Biochemist: The target is a bacterial deazaflavin-dependent oxidoreductase of the nitroreductase family: MAMAKLKRALEEVEITVTGRRSGRDRSLLVWFVQEDDRLFLLPLKGTDTEWYRNVLKTPTIRLAAGGAEATATATPTTDPARVSEVVEKFRTKHGADVARYYEKFDAAVEVPLA

The starting design is a 70-residue minibinder: MTNLEKLQDFERRMKALIKRPLSKADNARGQAYLQALIDAIAAIKAGRPDMRAVHGLILKSSDFFYEKES

The two are predicted to dock like this:
């Protein structure tokens, strides 16, 4: 319930995924876009991104922001049309900074929150 | 953690990281990130935060601190 909707004004969410070789929890802060009960993530280096590669093996993802936590199943995609839709959501929220920091746009992740 | 506390943690960790043997390119990247952290922290303390810079530094922290799988 607490993570059913993150405020659009928040910039970072902490994600925790399972290391694909170690099996250990790996946590980091990432940008996100939330629309209703769906959360969208972009990996900074596209398919080369470590947390994205971890999600491919183990799609369970824990999310934490603003004192709230949720566990969900991530849905990664490399479909260019789906990726482009998520990139446009990020450009709407984060503006020109998307092009400044993101090296590749060949993958995206959708996380249904409930 | 506040944004200031996050940046201060990154500064401490980056100072430790650049003492390790790194390639010339990785050292240069680490030094640039460390200087940007120092500048952003100083701006916050002076009451003139650059919030775009702050959030960019938080985003880029995974380039340095997220452990790669071996």
């Amino acid at each position: 319930m607490a993570m059913a909707k993150l405020k659009r004004a928040l910039e970072e969410v902490e994600i925790t995924v399972t290391g694909r070789r170690s099996g250990r929890d790996r946590s980091l802060l990432v940008w996100f876009v939330q629309e209703d009960d769906r959360l969208f993530l972009l990996p900074l280096k596209g398919t080369d991104t470590e947390w994205y590669r971890n999600v491919l093996k183990t799609p369970t993802i824990r999310l934490a922001a603003g004192g709230a936590e949720a566990t969900a199943t991530a849905t990664p995609t490399t479909d260019p049309a789906r990726v482009s839709e998520v990139v446009e959501k990020f450009r709407t929220k984060h503006g020109a900074d998307v092009a400044r920091y993101y090296e590749k746009f060949d993958a995206a992740v959708e996380v249904p929150l409930a | 953690m506040t944004n200031l506390e996050k940046l201060q943690d990154f500064e401490r960790r980056m100072k430790a990281l650049i003492k390790r043997p790194l390639s010339k390119a990785d050292n240069a990247r680490g030094q640039a990130y460390l200087q940007a952290l120092i500048d952003a922290i100083a701006a916050i303390k002076a009451g003139r935060p650059d919030m775009r810079a702050v959030h960019g530094l938080i985003l880029k922290s995974s380039d340095f601190f997220y452990e790669k799988e071996s």

How does it sit?

Structural biologist: Mainly on its third helix. Binder Leu59 lies against target Trp31, Leu44, Tyr101 and Tyr102, while binder Tyr66 rests between the target's Arg26 to Leu28 strand and a helix. Structures and effects alike are inferred from a prediction model, not measured.

Biochemist: Is the interaction likely to be reinforced by changing binder glutamate 67 to aspartate?

Structural biologist: No, it is predicted to be undermined. Glu67, on helix 3, forms a salt bridge with target Arg26. Aspartate keeps the charge but only grazes target Glu50, which suggests that reach matters.

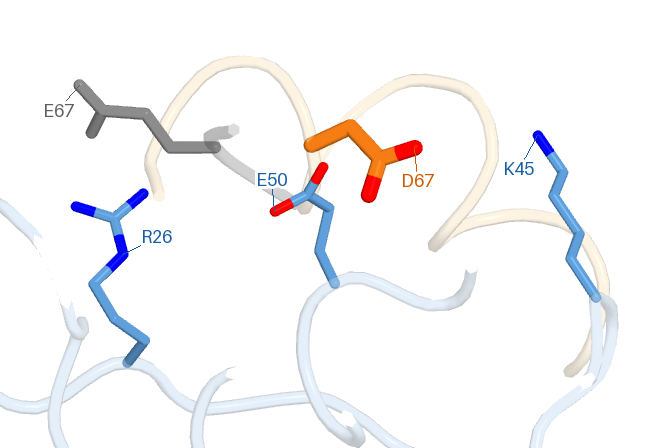
Glutamate 67 to aspartate, with the old side chain gray, the new one orange, and target Arg26, Lys45 and Glu50 blue. The close-ups each come from a single predicted structure, whose polar contacts are dashed; the text follows the consensus of the predictions, so the two can differ.

Biochemist: True or false: lysine 6 to methionine, leucine 59 to methionine and aspartate 63 to lysine would together boost affinity.

Structural biologist: False; predicted affinity falls sharply, and the variant cannot be placed reliably. Binder Asp63 pairs with target Lys45, so a lysine there might be repelled, but no single replacement can be blamed.

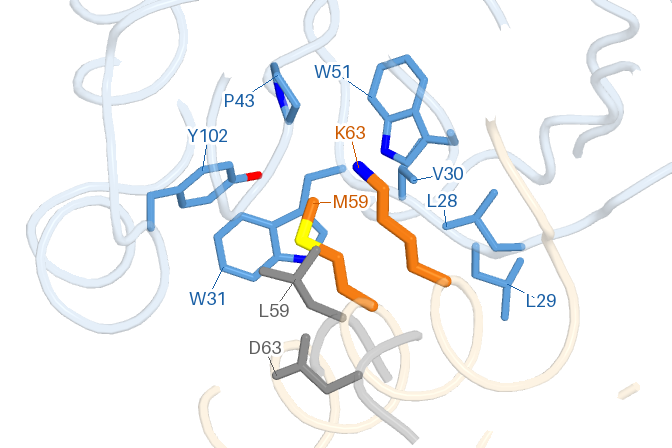
Leucine 59 to methionine and aspartate 63 to lysine, overlaid on the earlier pose, with target Leu28, Leu29, Val30, Trp31 and Tyr102.

Biochemist: Is the effect of glycine 56 to leucine positive, negative or null?

Structural biologist: Negative, in the prediction. This helix 3 glycine only skims target Trp31 and Tyr101. Leucine presses against both, but binder His55 loses its hold on target Glu11 and Glu12, so the bulk may shift the helix.

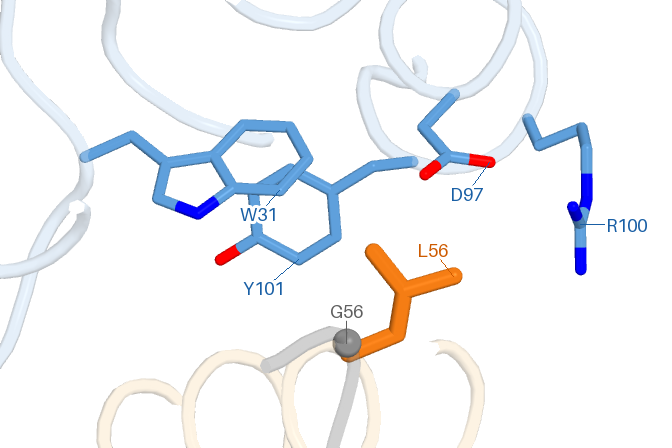
Glycine 56 to leucine, with target Trp31, Asp97, Arg100 and Tyr101.

Biochemist: Is aspartate 63 to leucine likely to reinforce the interaction?

Structural biologist: Yes, the modelled interaction is stronger, and this becomes the running best. The salt bridge to target Lys45 gives way to packing against target Leu44 and Lys45, whose hydrocarbon portions may suit an uncharged neighbour. Binder Lys6 also gains a salt bridge to target Glu12, and binder Ser62 a hydrogen bond to the backbone of target Leu29.

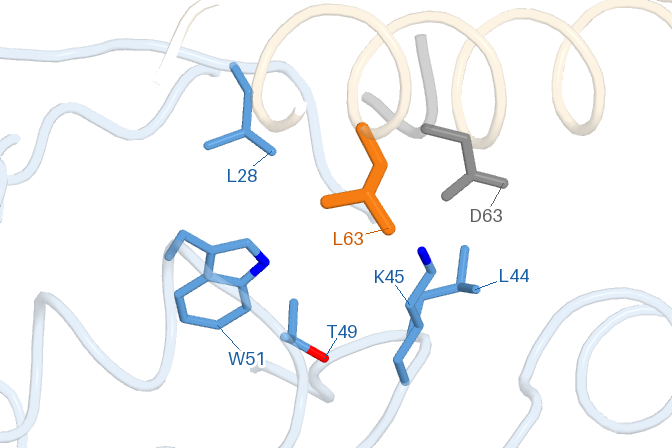
Aspartate 63 to leucine, with target Leu28, Leu44, Lys45, Thr49 and Trp51.

Biochemist: True or false: adding leucine 59 to phenylalanine would raise affinity.

Structural biologist: False; computed affinity drops steeply. Leu59 nestles among target Trp31, Leu44 and Tyr102. The ring keeps those and adds target Val30, but binder Leu63 loses target Lys45 and binder Tyr66 loses target Ser27. It is probably too bulky for the helix to settle.

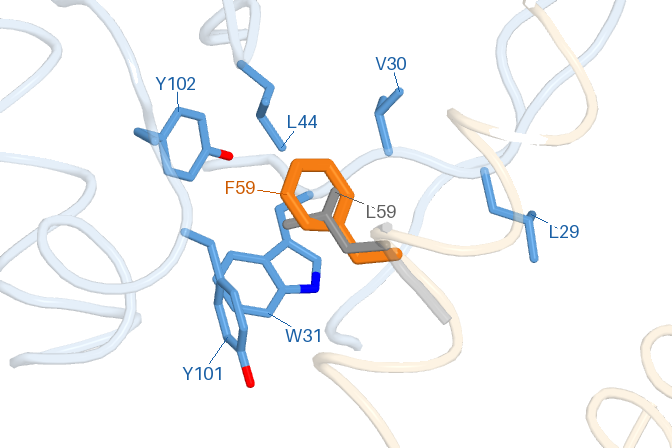
Leucine 59 to phenylalanine, with target Val30, Trp31, Leu44 and Tyr102.

Biochemist: Is asparagine 3 to proline positive, negative or null?

Structural biologist: Positive for predicted affinity, so Pro3 joins Leu63 in the running best. Neither asparagine nor proline makes lasting contact with the target, so the contacts don't explain it. Proline often suits the start of a helix and may steady helix 1.

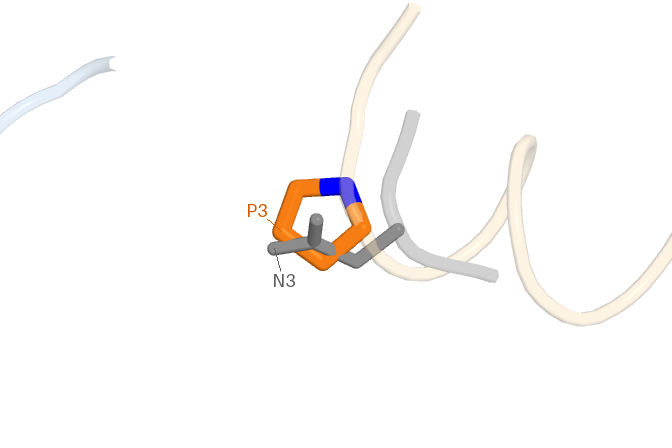
Asparagine 3 to proline, with no target residue near enough to draw.

Biochemist: With Pro3 in place, is leucine 59 to phenylalanine likely to reinforce binding?

Structural biologist: No, predicted binding is again badly undermined. Both side chains meet target Val30, Trp31, Leu44 and Tyr102, but with the ring, binder Leu63 again parts from target Lys45, consistent with crowding.

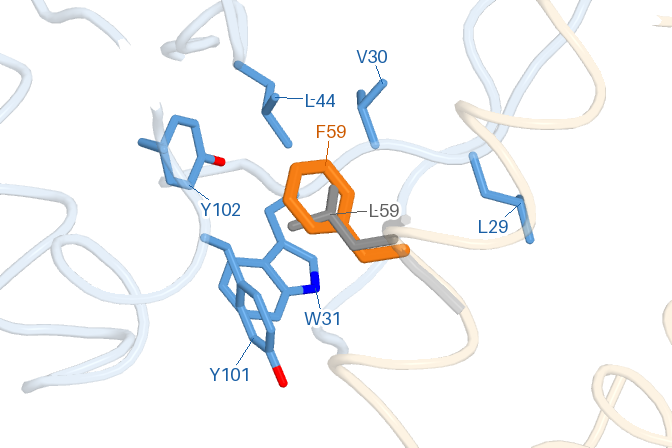
Leucine 59 to phenylalanine in the Pro3 design, with target Val30, Trp31, Leu44 and Tyr102.

Biochemist: True or false: leucine 59 to valine would boost affinity.

Structural biologist: False; expected affinity goes down. Valine retains target Val30 and Trp31 but falls short of Leu44 and Tyr102. Leucine seems to have the size and shape to span this hydrophobic patch.

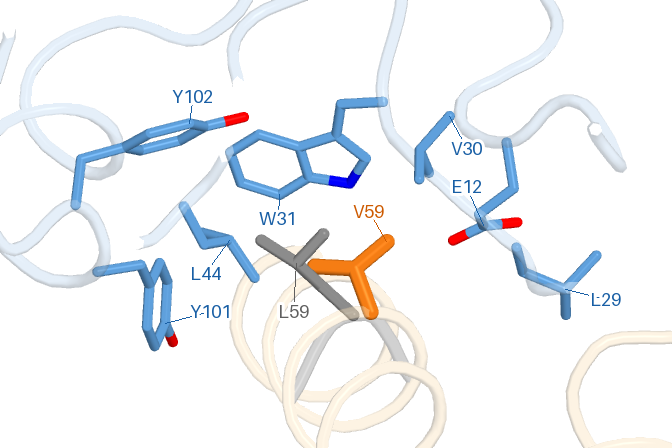
Leucine 59 to valine, with target Val30, Trp31, Leu44 and Tyr102.

Biochemist: Is the effect of glutamate 67 to histidine positive, negative or null?

Structural biologist: Negative, as modelled. In the running best, Glu67 pairs with target Lys45. Histidine lacks the negative charge and merely brushes target Glu50, while binder Leu63 also loses touch with that lysine.

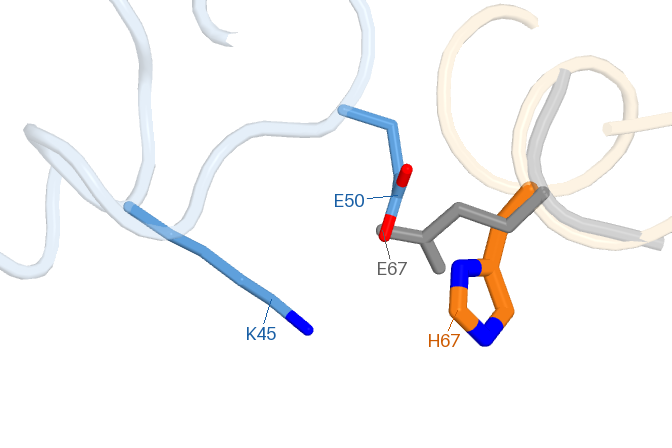
Glutamate 67 to histidine, with target Lys45 and Glu50.

Biochemist: Would glutamate 67 to tyrosine reinforce the interaction?

Structural biologist: No, it is predicted to be greatly undermined. Target Lys45 again loses both the salt bridge and binder Leu63, and the large ring hardly meets target Glu50. Taken with aspartate and histidine, this suggests the position needs both charge and length.

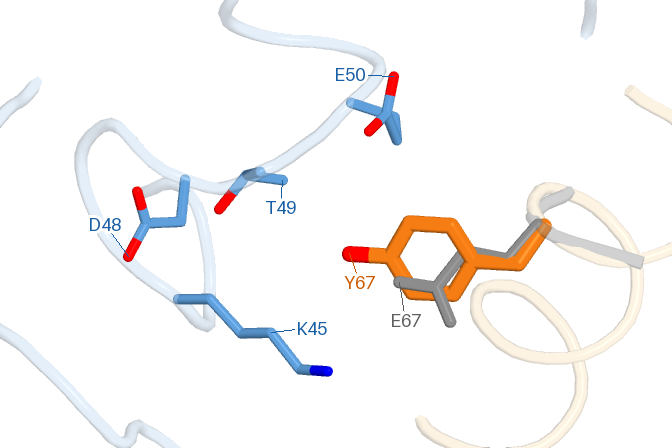
Glutamate 67 to tyrosine, with target Lys45, Asp48, Thr49 and Glu50.

Biochemist: True or false: histidine 55 to glutamine would increase affinity.

Structural biologist: False; predicted affinity declines. His55, on helix 3, leans on target Glu11 and hydrogen-bonds to target Glu12. Glutamine keeps only the Glu11 contact, and binder Ile58 loses Glu12 too. The rigid ring may present its donor better to this acidic loop.

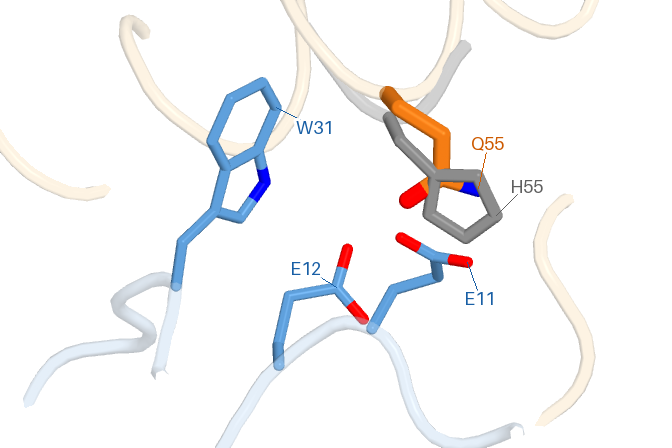
Histidine 55 to glutamine, with target Glu11, Glu12 and Trp31.

Biochemist: And arginine 20 to lysine in the binder: positive, negative or null?

Structural biologist: About null in the prediction, so arginine stays. The replacement preserves the charge at a loop position where neither residue steadily engages the target.

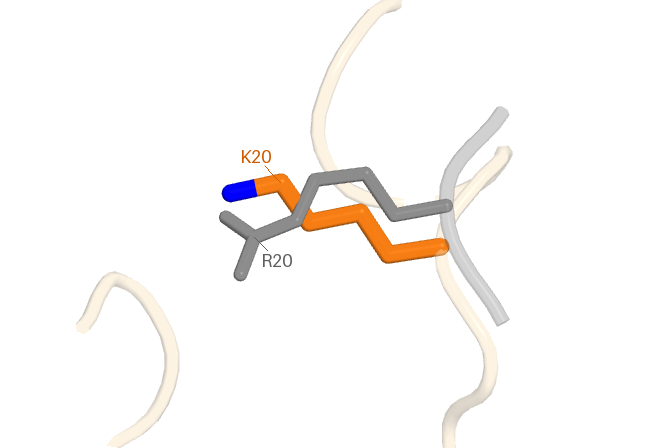
Binder arginine 20 to lysine, with no target residue close enough to show.

Biochemist: Are asparagine 27 to histidine, leucine 63 to glutamate and lysine 68 to leucine together likely to reinforce binding?

Structural biologist: No, computed binding is left about as is, and none is carried forward. Binder positions 27, on helix 2, and 68, on helix 3, have no regular target partner either way. Glu63 keeps target Leu44 but loses Lys45, while hydrogen bonds appear from binder Lys60 to the target's Tyr101 backbone and from binder Ser70 to target Arg26. Gains and losses may cancel.

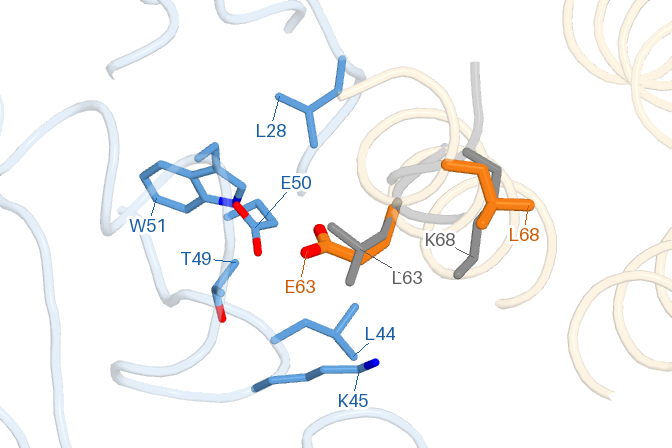
Leucine 63 to glutamate and lysine 68 to leucine, with target Leu44, Lys45, Thr49 and Glu50.

Biochemist: True or false: lysine 6 to methionine, leucine 63 to aspartate and tyrosine 66 to valine would boost affinity.

Structural biologist: False; modelled affinity goes down. Met6, on helix 1, keeps target Leu29 but cannot pair with Glu12, and Asp63 keeps target Leu44 but not Lys45. Val66 touches only target Leu28, giving up tyrosine's broad packing and its hydrogen bonds to target Asn54 and the Arg26 backbone. That looks costly, though the effects cannot be separated.

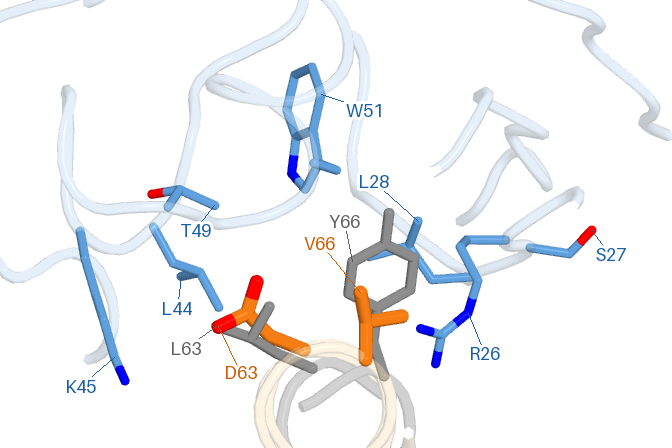
Tyrosine 66 to valine and leucine 63 to aspartate, with target Arg26, Ser27, Leu28, Leu44, Lys45 and Trp51.

Biochemist: Is glycine 56 to tyrosine positive, negative or null?

Structural biologist: Strongly negative, by prediction. Where glycine skims target Trp31 and Tyr101, tyrosine lies against Tyr101, and binder Lys60 loses its contact there. As with leucine, there seems to be too little room for a large side chain.

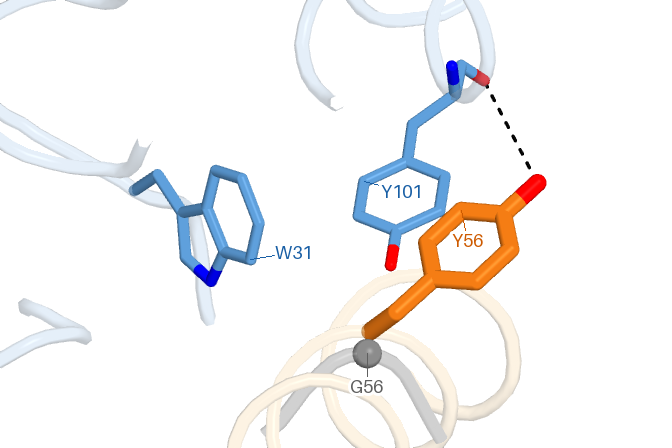
Glycine 56 to tyrosine, with target Trp31 and Tyr101.

Biochemist: Is the interaction likely to be reinforced by phenylalanine 10 to glutamine, leucine 63 to asparagine and phenylalanine 65 to leucine?

Structural biologist: Yes, it is predicted to be reinforced, and all three enter the running best. On helix 1, Phe10 rests on target Leu29, which Gln10 scarcely reaches. Asn63 keeps target Leu44 but loses Lys45, and binder position 65 has no steady partner before or after. Binder Lys60 gains a hydrogen bond to the target's Tyr101 backbone, but that also appears in variants that do not improve. The contacts leave the gain unexplained, and no single replacement earns the credit.

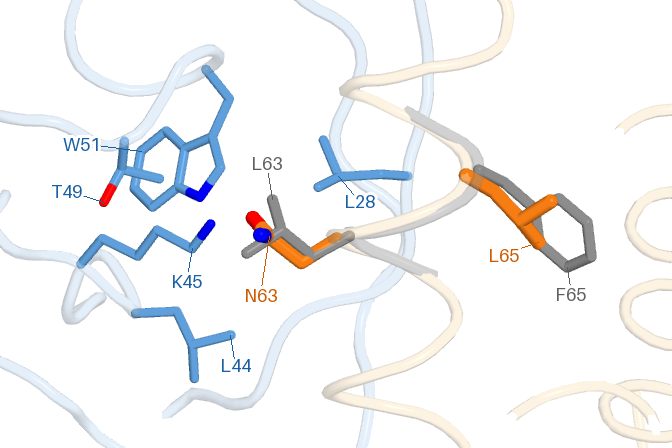
Leucine 63 to asparagine and phenylalanine 65 to leucine, with target Leu28, Leu44, Lys45, Thr49 and Trp51.

Biochemist: Which design ranks highest overall?

Structural biologist: That variant, carrying Pro3, Gln10, Asn63 and Leu65. It has a confidently modelled interface and is predicted to bind far better than the start: MTPLEKLQDQERRMKALIKRPLSKADNARGQAYLQALIDAIAAIKAGRPDMRAVHGLILKSSNFLYEKES

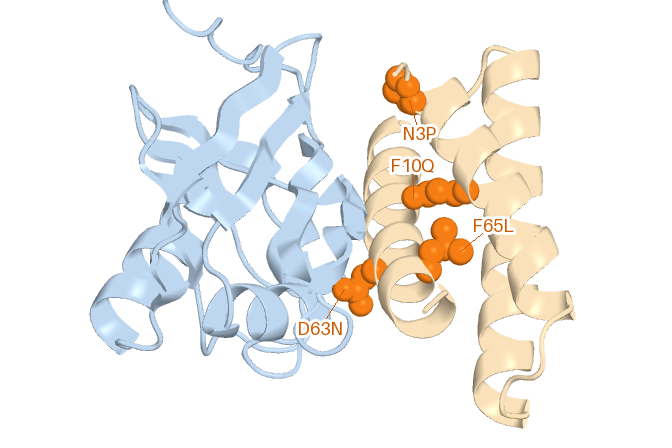
The final complex, with the target pale blue, the binder pale orange and side chains that differ from the start as orange spheres.

Biochemist: So what does this target want from a binder?

Structural biologist: The predictions favor a closely seated helix, with leucine at 59 against target Val30, Trp31, Leu44 and Tyr102, and glycine at 56 leaving room for the target's aromatic rings. On either side, they favor histidine at 55 for target Glu12 and glutamate at 67 for target Lys45.

Binder Tyr66 makes broad contact and binder Lys6 pairs with target Glu12, though neither is varied alone. Binder Arg52 and Lys60, never varied, pair with target Asp97 and Glu103, respectively. At binder position 63, beside target Leu44, the improved variants carry an uncharged residue, either leucine or, alongside other replacements, asparagine. Away from the interface, proline is favored at 3.

The predictions argue against bulk at 56, phenylalanine or valine at 59, glutamine at 55, and a shorter or uncharged side chain at 67.